Engineer: The target is holo-ACP synthase from Actinomyces, with this sequence: MCRSASGTAGSCAYLPVVGRRRRPVAGPRPTGPQDAAPLPEGLRHTGVVIVAVGTDVVEVARLAARLERHPGLQDRLFTTRERELCAGRPRSLAARLAAKEAVLKALGSALAHGPQRSPAAPPTGWRLTDIEVSTPPGAVPGLRLQGVTAQVAQAAGVRHWHLSLSHEGALALAFVVAEGDAPR

The starting design is a 64-residue minibinder: PYDVIAVIMYFKEIGLKYGGNNREDLERYRDFLQRFLREIDLDPEERAEVEALLAEVEERLRRA

Predicted starting complex, target first:
Amino acid sequence: MCRSASGTAGSCAYLPVVGRRRRPVAGPRPTGPQDAAPLPEGLRHTGVVIVAVGTDVVEVARLAARLERHPGLQDRLFTTRERELCAGRPRSLAARLAAKEAVLKALGSALAHGPQRSPAAPPTGWRLTDIEVSTPPGAVPGLRLQGVTAQVAQAAGVRHWHLSLSHEGALALAFVVAEGDAPR
Amino acid sequence: PYDVIAVIMYFKEIGLKYGGNNREDLERYRDFLQRFLREIDLDPEERAEVEALLAEVEERLRRA
Repeated sequence: MCRSASGTAGSCAYLPVVGRRRRPVAGPRPTGPQDAAPLPEGLRHTGVVIVAVGTDVVEVARLAARLERHPGLQDRLFTTRERELCAGRPRSLAARLAAKEAVLKALGSALAHGPQRSPAAPPTGWRLTDIEVSTPPGAVPGLRLQGVTAQVAQAAGVRHWHLSLSHEGALALAFVVAEGDAPR
Repeated sequence: PYDVIAVIMYFKEIGLKYGGNNREDLERYRDFLQRFLREIDLDPEERAEVEALLAEVEERLRRA
């Protein structure tokens, strides 16, 4: 079972559009009156790419049993804010663990596809609480990374994280997209 | 200082999943995990997980 990290990561795709690829992405060929225009070159070569994706599934009852067997494990896996938000909701906790594991899978994929070799050892200060699922009131859940984990993500080329959580029956699932800048 | 769970997850999801593809990296992984087993006070479940990681590294070294 992994330990959690707390942190604030950069926002998702809500960055202000600053003189770059602000134009709408043209979809499949439309059948209406506007279909003749070719796609602008800039839309095909935006500065934004998907660096990696990650997914993970956590069995809710198994996590709950582990947390009961190991006092203090919850503090190592989840931030205070996550624990308070998910109090009495074991499926919500399981989804957040799945999100942290999905982030690690995406980071591993991003590092494997980059020009740098993976470090020979984990960085000192590597914590799962540096990966936080943030849930502002009235908003969808997002990801905040901080500390060494954020530094590793930035070094792997990740600028923004996107998150989707779900739970059904005995399972909680997370899916993450790591967004970055196009390679040179 | 290292967080044991975070170290285990690093190797499971990053180091060995996407790396560990050459002898030099595998030797560095082995050296780290061996020191970790010697120097860190691990409970039995943690020890078993770290030992499994070391066994995987050693198996890859035999194939390398």

How does it sit?

Analyst: Every structure and outcome here is a prediction, with no measurement behind it. The binder's first helix lies along target Glu101 to Ala112 and against the loop carrying Pro122 and Trp126. Its second helix meets that loop too, and its third reaches target His70 and Arg76.

Engineer: What happens with aspartate 3 to tyrosine?

Analyst: That is predicted to be severely damaging. Asp3, in the binder's opening loop, only grazes target Trp126, yet the variant has no reliable placement. So faint a contact does not explain the loss.

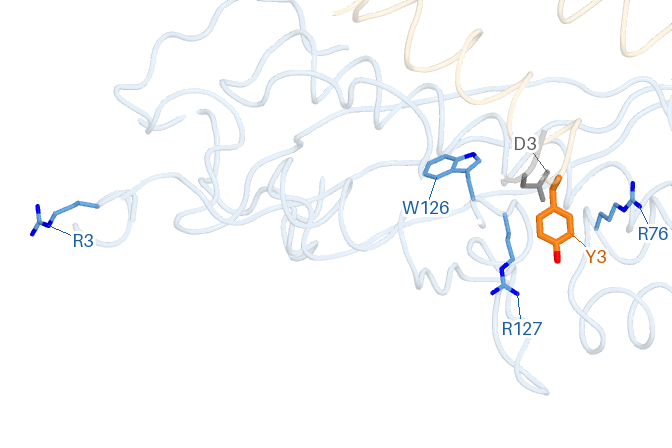
Aspartate 3 to tyrosine near target Arg76, Trp126 and Arg127, with the old side chain gray, the new one orange and target residues blue. Here and below, any dashes link polar atoms that lie close in one sampled model; the text goes by what most predictions agree on, which may be fewer bonds.

Engineer: And phenylalanine 32 to tyrosine, in the second helix?

Analyst: It is predicted to be tolerated, with no real gain. The ring keeps target Pro122 but leaves Ala121, and the added hydroxyl forms no hydrogen bond with the target. The starting design remains the baseline.

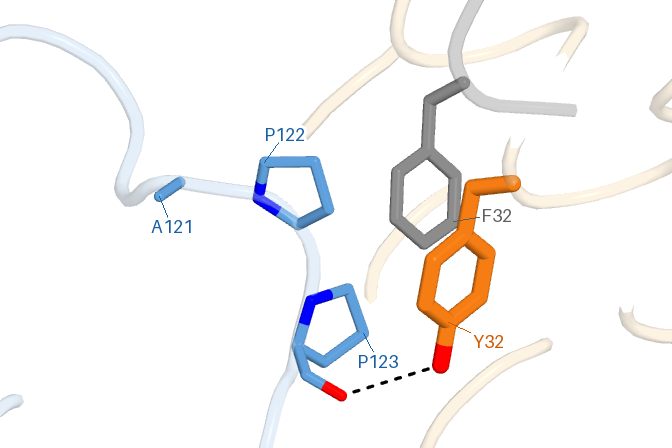
Phenylalanine 32 to tyrosine beside target Ala121, Pro122 and Pro123.

Engineer: What about alanine 6 to valine, glutamate 13 to isoleucine, aspartate 25 to glutamate and glutamate 46 to glycine?

Analyst: Together they are predicted to be highly damaging, and no dependable complex forms. In the baseline, binder Ala6 touches target Trp126, Glu13 lies against Leu104 and Lys105, and Glu46 pairs with Arg76. Crowding or the lost salt bridge could be responsible.

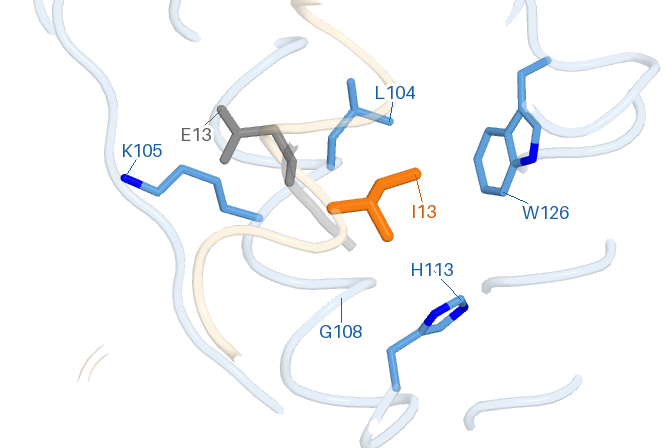
Glutamate 13 to isoleucine near target Leu104, Lys105 and Gly108.

Engineer: Take alanine 6 to glutamine, tyrosine 18 to threonine, arginine 28 to isoleucine and glutamate 45 to aspartate.

Analyst: This design is predicted to be damaging, and its placement is uncertain. Binder Tyr18 covers target Gly108, Ser109 and Ala112, a span threonine probably cannot match. The other substitutions alter residues touching target Trp126, Ala120 and His70, so the cause stays open.

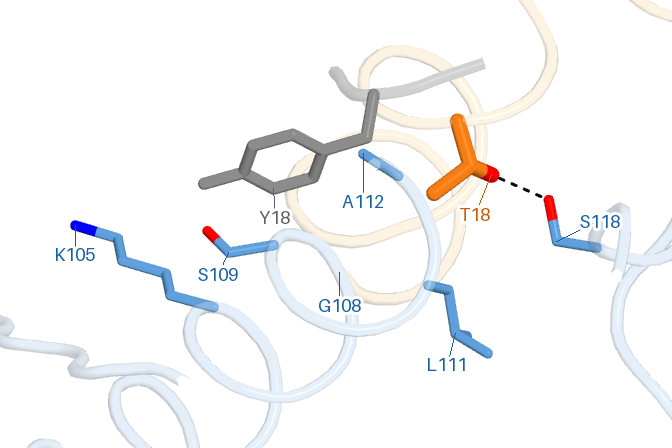
Tyrosine 18 to threonine beside target Gly108, Ser109 and Ala112.

Engineer: How do tyrosine 2 to arginine and tyrosine 10 to valine fare?

Analyst: The pair is predicted to be very damaging, leaving no trustworthy pose. Binder Tyr2 rests on target Thr124, while Tyr10, in the first helix, contacts Ala121, Pro122 and Trp126. Valine may be too small to bridge those three.

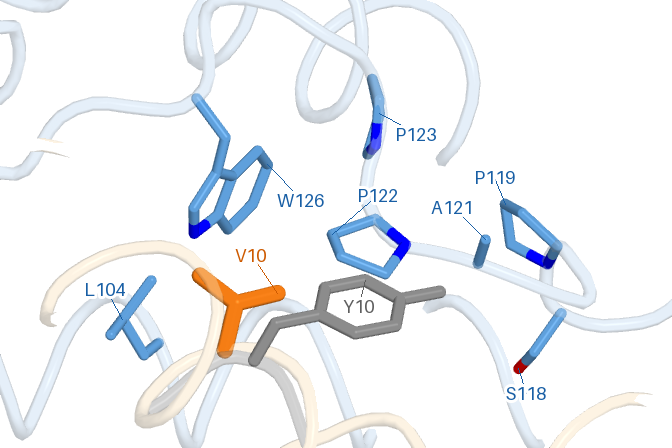
Tyrosine 10 to valine, overlaid on the baseline pose near target Ala121, Pro122 and Trp126.

Engineer: Suppose we combine proline 1 to threonine, isoleucine 5 to methionine, tyrosine 10 to alanine and asparagine 22 to lysine?

Analyst: That is predicted to be severely damaging, with no settled placement. Binder Pro1, Ile5 and Asn22 have little or no target contact in the baseline, so removing the ring at position 10 is the likeliest cause, though it is not isolated.

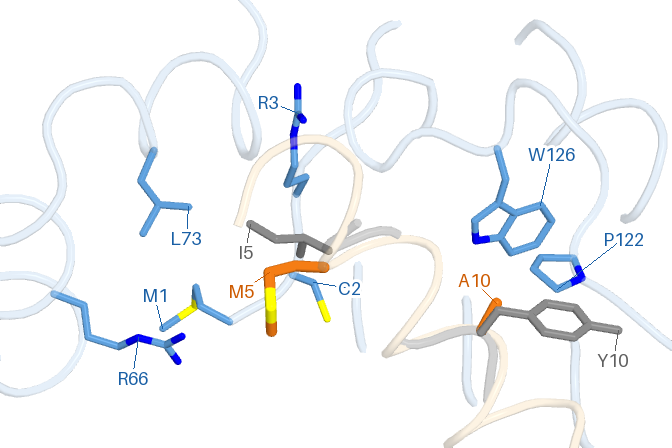
Tyrosine 10 to alanine and isoleucine 5 to methionine, overlaid on the baseline pose near target Leu73, Pro122 and Trp126.

Engineer: What of tyrosine 10 to phenylalanine with lysine 17 to arginine?

Analyst: These are predicted to be advantageous, and both enter the baseline. Binder Phe10 keeps the tyrosine's contacts and adds target Pro119, plausibly because a nonpolar ring suits this proline-rich patch. Arg17, farther along the helix, now packs against target Lys105 despite their shared positive charge. Either could supply the gain.

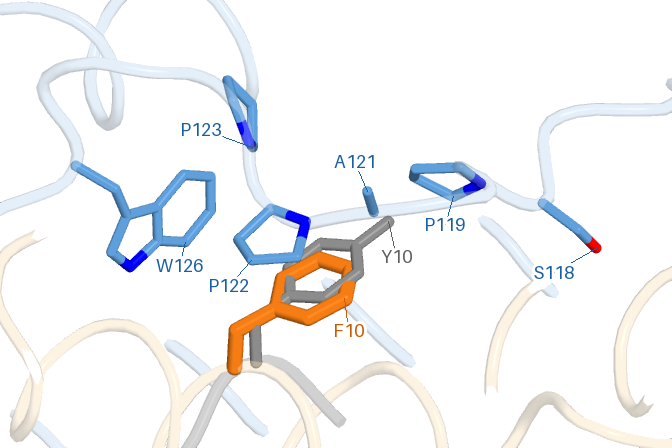
Tyrosine 10 to phenylalanine among target Pro119, Ala121, Pro122 and Trp126.

Engineer: And phenylalanine 10 to leucine, glutamate 13 to lysine, tyrosine 18 to glycine and glutamate 49 to leucine?

Analyst: The set is predicted to be heavily damaging, with no credible complex. It removes both rings at binder positions 10 and 18, puts a positive charge near target Lys105, and eliminates the salt bridge from binder Glu49 to target Arg66. Any of these might contribute.

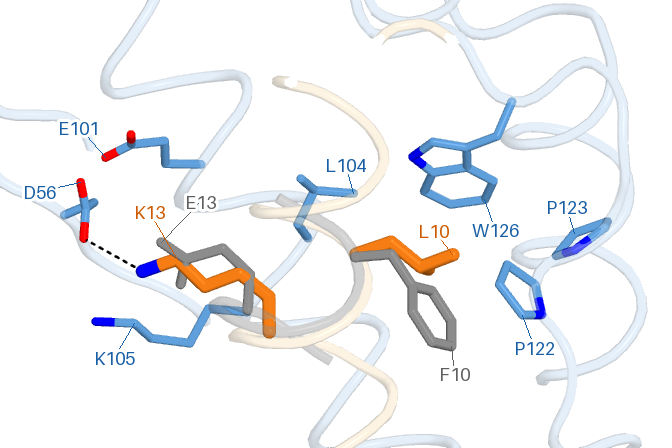
Glutamate 13 to lysine and phenylalanine 10 to leucine near target Glu101, Lys105, Pro122 and Trp126.

Engineer: What does tyrosine 2 to aspartate do alone?

Analyst: It is predicted to be tolerated, leaving matters about level, and is not kept. Binder Tyr2 only brushes target Pro122 and Thr124 in this baseline, and aspartate makes no lasting contact. That ring seems dispensable, which points toward position 10 in the earlier pair with valine.

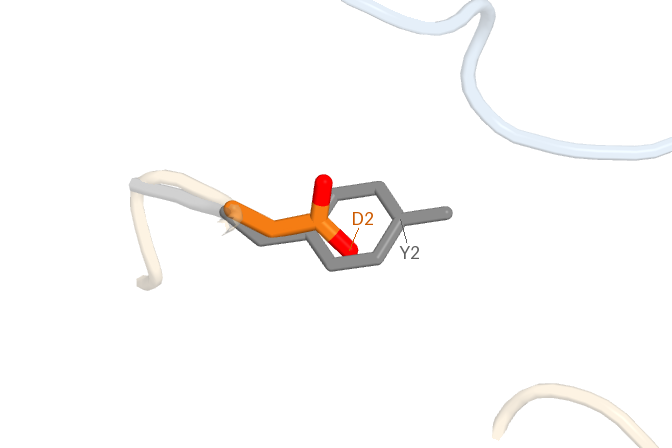
Tyrosine 2 to aspartate, with the old binder overlaid on the new pose and no target residue near enough to draw.

Engineer: How about methionine 9 to isoleucine and isoleucine 14 to methionine?

Analyst: This swap within the first helix is predicted to be neutral, so the baseline stands. Binder position 9 keeps target Glu101 and trades Leu128 for Leu104. Position 14 adds target Leu107 to Leu104, Gly108 and Trp126. This largely nonpolar surface appears to accept either arrangement.

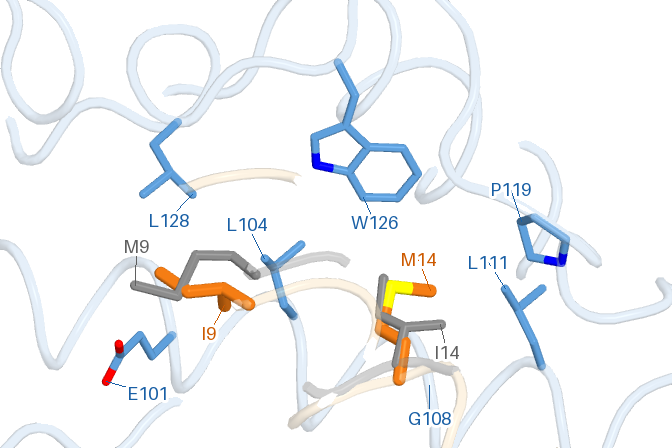
Isoleucine 14 to methionine and methionine 9 to isoleucine near target Glu101, Leu104, Trp126 and Leu128.

Engineer: And glutamate 13 to asparagine?

Analyst: That substitution is predicted to be advantageous and is carried forward. Binder Glu13 sits close to two negative target residues, Asp56 and Glu101. Asparagine drops the charge and hydrogen-bonds to Glu101 while still contacting Leu104 and Lys105. Replacing repulsion with a hydrogen bond probably explains the gain.

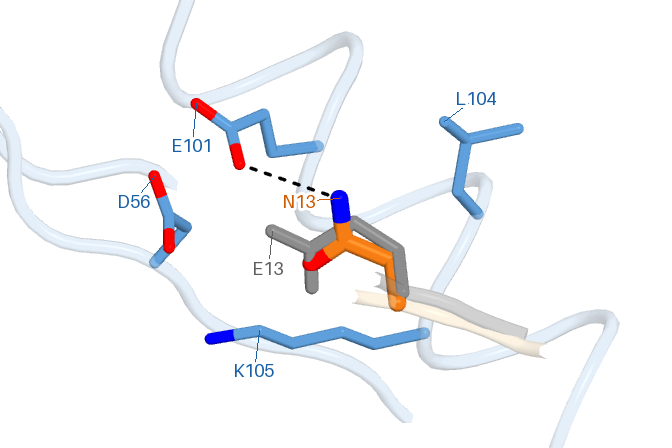
Glutamate 13 to asparagine beside target Asp56, Glu101, Leu104 and Lys105.

Engineer: Consider tyrosine 2 to phenylalanine, aspartate 3 to proline, arginine 28 to proline and aspartate 43 to tyrosine.

Analyst: They are predicted to be severely damaging, and the binder finds no convincing pose. In this baseline, binder Asp3 forms a salt bridge with target Arg76, and Asp43 hydrogen-bonds to His70. Neither replacement keeps the acid, and proline at 28 may also distort the second helix.

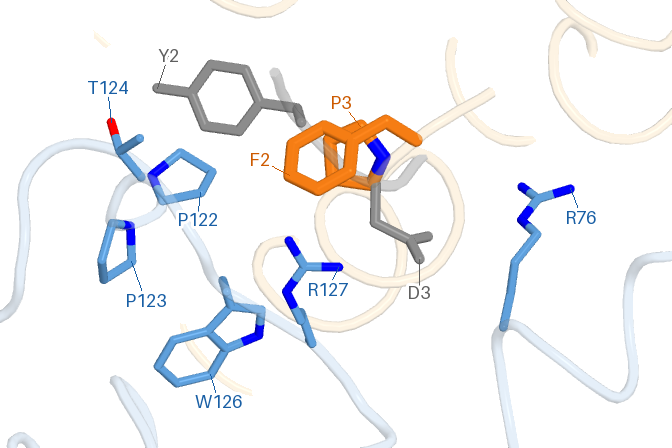
Tyrosine 2 to phenylalanine and aspartate 3 to proline, overlaid on the baseline pose near target Arg76, Pro122 and Trp126.

Engineer: What about asparagine 13 to histidine, tyrosine 18 to tryptophan, proline 44 to aspartate and glutamate 45 to aspartate?

Analyst: The combination is predicted to be advantageous and becomes the baseline. Binder His13 keeps the hydrogen bond to target Glu101 and also packs against it. Trp18 leaves the tyrosine's patch around target Gly108 for Leu111 and Gln116 through Pro119, hydrogen-bonding to the backbone of Leu111 and Gln116.

In the binder's third helix, Asp44 has no stable target contact, while Asp45 retains the bonds to target Arg69 and His70 but loses the salt bridge with Arg66. Binder Glu24 and Arg28 also gain bonds to target Arg117 and Ser118. The larger ring's reach is a plausible cause, but no substitution can be credited alone.

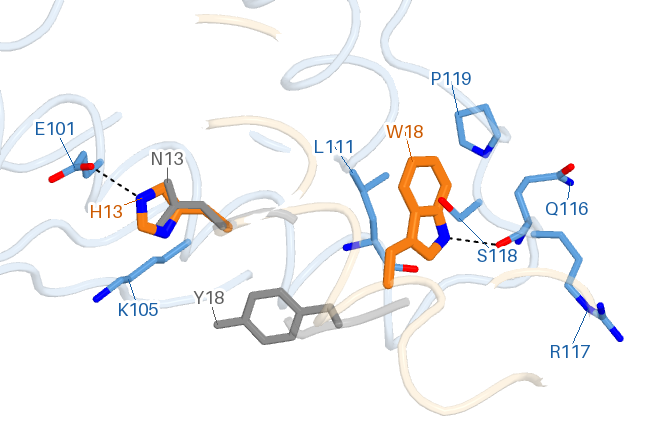
Tyrosine 18 to tryptophan and asparagine 13 to histidine near target Glu101, Leu111, Gln116 and Pro119.

Engineer: And arginine 17 to glutamine, glycine 19 to alanine, aspartate 43 to isoleucine and glutamate 46 to arginine?

Analyst: This design is predicted to be damaging. Binder Gln17 gains hydrogen bonds to the target backbone, and position 19 still just skims Ser118. However, Ile43 loses the hydrogen bond to target His70, and Arg46 exchanges a salt bridge with Arg76 for a like charge near Arg66. Losing acids opposite this basic patch likely outweighs the new bonds.

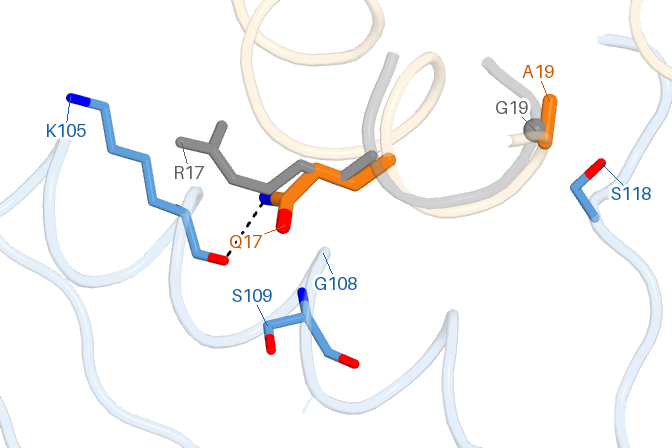
Arginine 17 to glutamine and glycine 19 to alanine near target Lys105, Ser109 and Ser118.

Engineer: What follows from alanine 6 to glutamine, tryptophan 18 to asparagine, asparagine 22 to glutamine and aspartate 45 to glutamine?

Analyst: They are predicted to be strongly damaging. Binder Asn18 contacts only target Ala112, giving up the tryptophan's broad coverage. Gln6 loses the backbone hydrogen bond to target Trp126, Gln45 keeps just a hydrogen bond to Arg69, and Gln22 hardly reaches Arg117. Several anchors seem to weaken together.

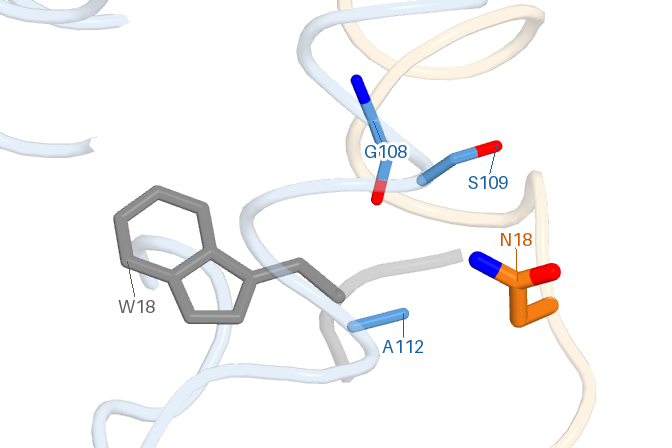
Tryptophan 18 to asparagine near target Gly108, Ser109 and Ala112, with the old binder overlaid on the new pose.

Engineer: How does arginine 28 to valine fare?

Analyst: On its own it is predicted to be damaging. Valine still touches target Ala120, but the hydrogen bond to the Ser118 backbone disappears. That bond probably helps hold the loop against the binder's second helix, and valine also favors helices less than arginine does.

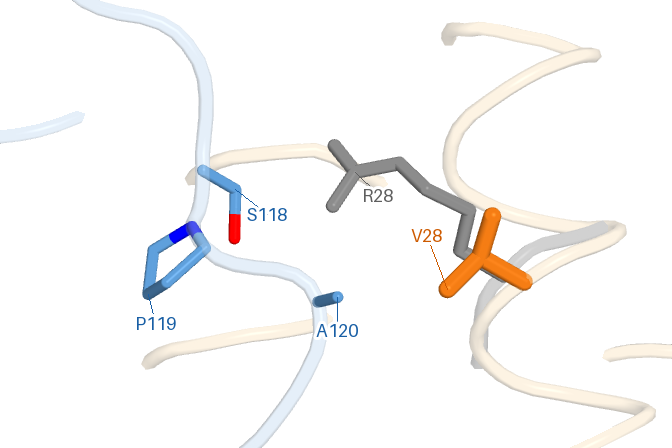
Arginine 28 to valine beside target Ser118, Pro119 and Ala120.

Engineer: Which design comes out best overall?

Analyst: The one carrying Phe10, His13, Arg17, Trp18, Asp44 and Asp45, which is predicted to be far better than the start, with a confidently modelled interface: PYDVIAVIMFFKHIGLRWGGNNREDLERYRDFLQRFLREIDLDDDERAEVEALLAEVEERLRRA

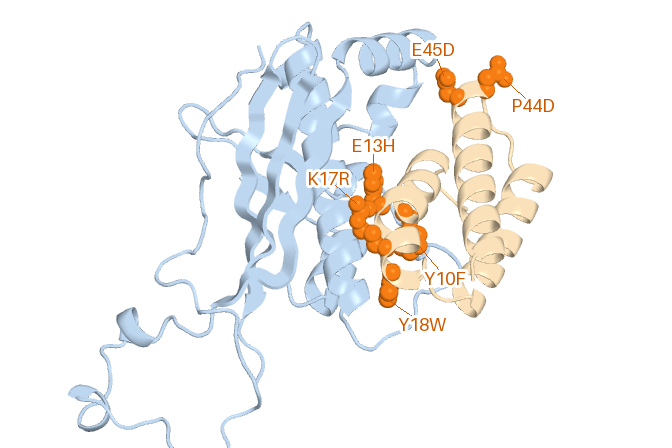
The final complex, with the target pale blue, the binder pale orange and side chains that differ from the start as orange spheres.

Engineer: So what does this target want from a binder?

Analyst: The predictions favor a first helix with phenylalanine at 10 against target Pro122 and Trp126, tryptophan at 18 along Leu111 and the following loop, small alanine at 6, and nonpolar side chains at 9 and 14. Binder position 13 suits an uncharged hydrogen-bonding partner for target Glu101, and 28 suits arginine, which reaches the Ser118 backbone. Acids at binder positions 3, 43, 45, 46 and 49 complement target Arg66, Arg69, His70 and Arg76.

The predictions argue against replacing Asp3 with tyrosine, shortening Arg28 to valine or leaving a negative charge at 13. They also disfavor losing the rings at 10 and 18 or the acids around the third helix, though that evidence comes only from combined substitutions.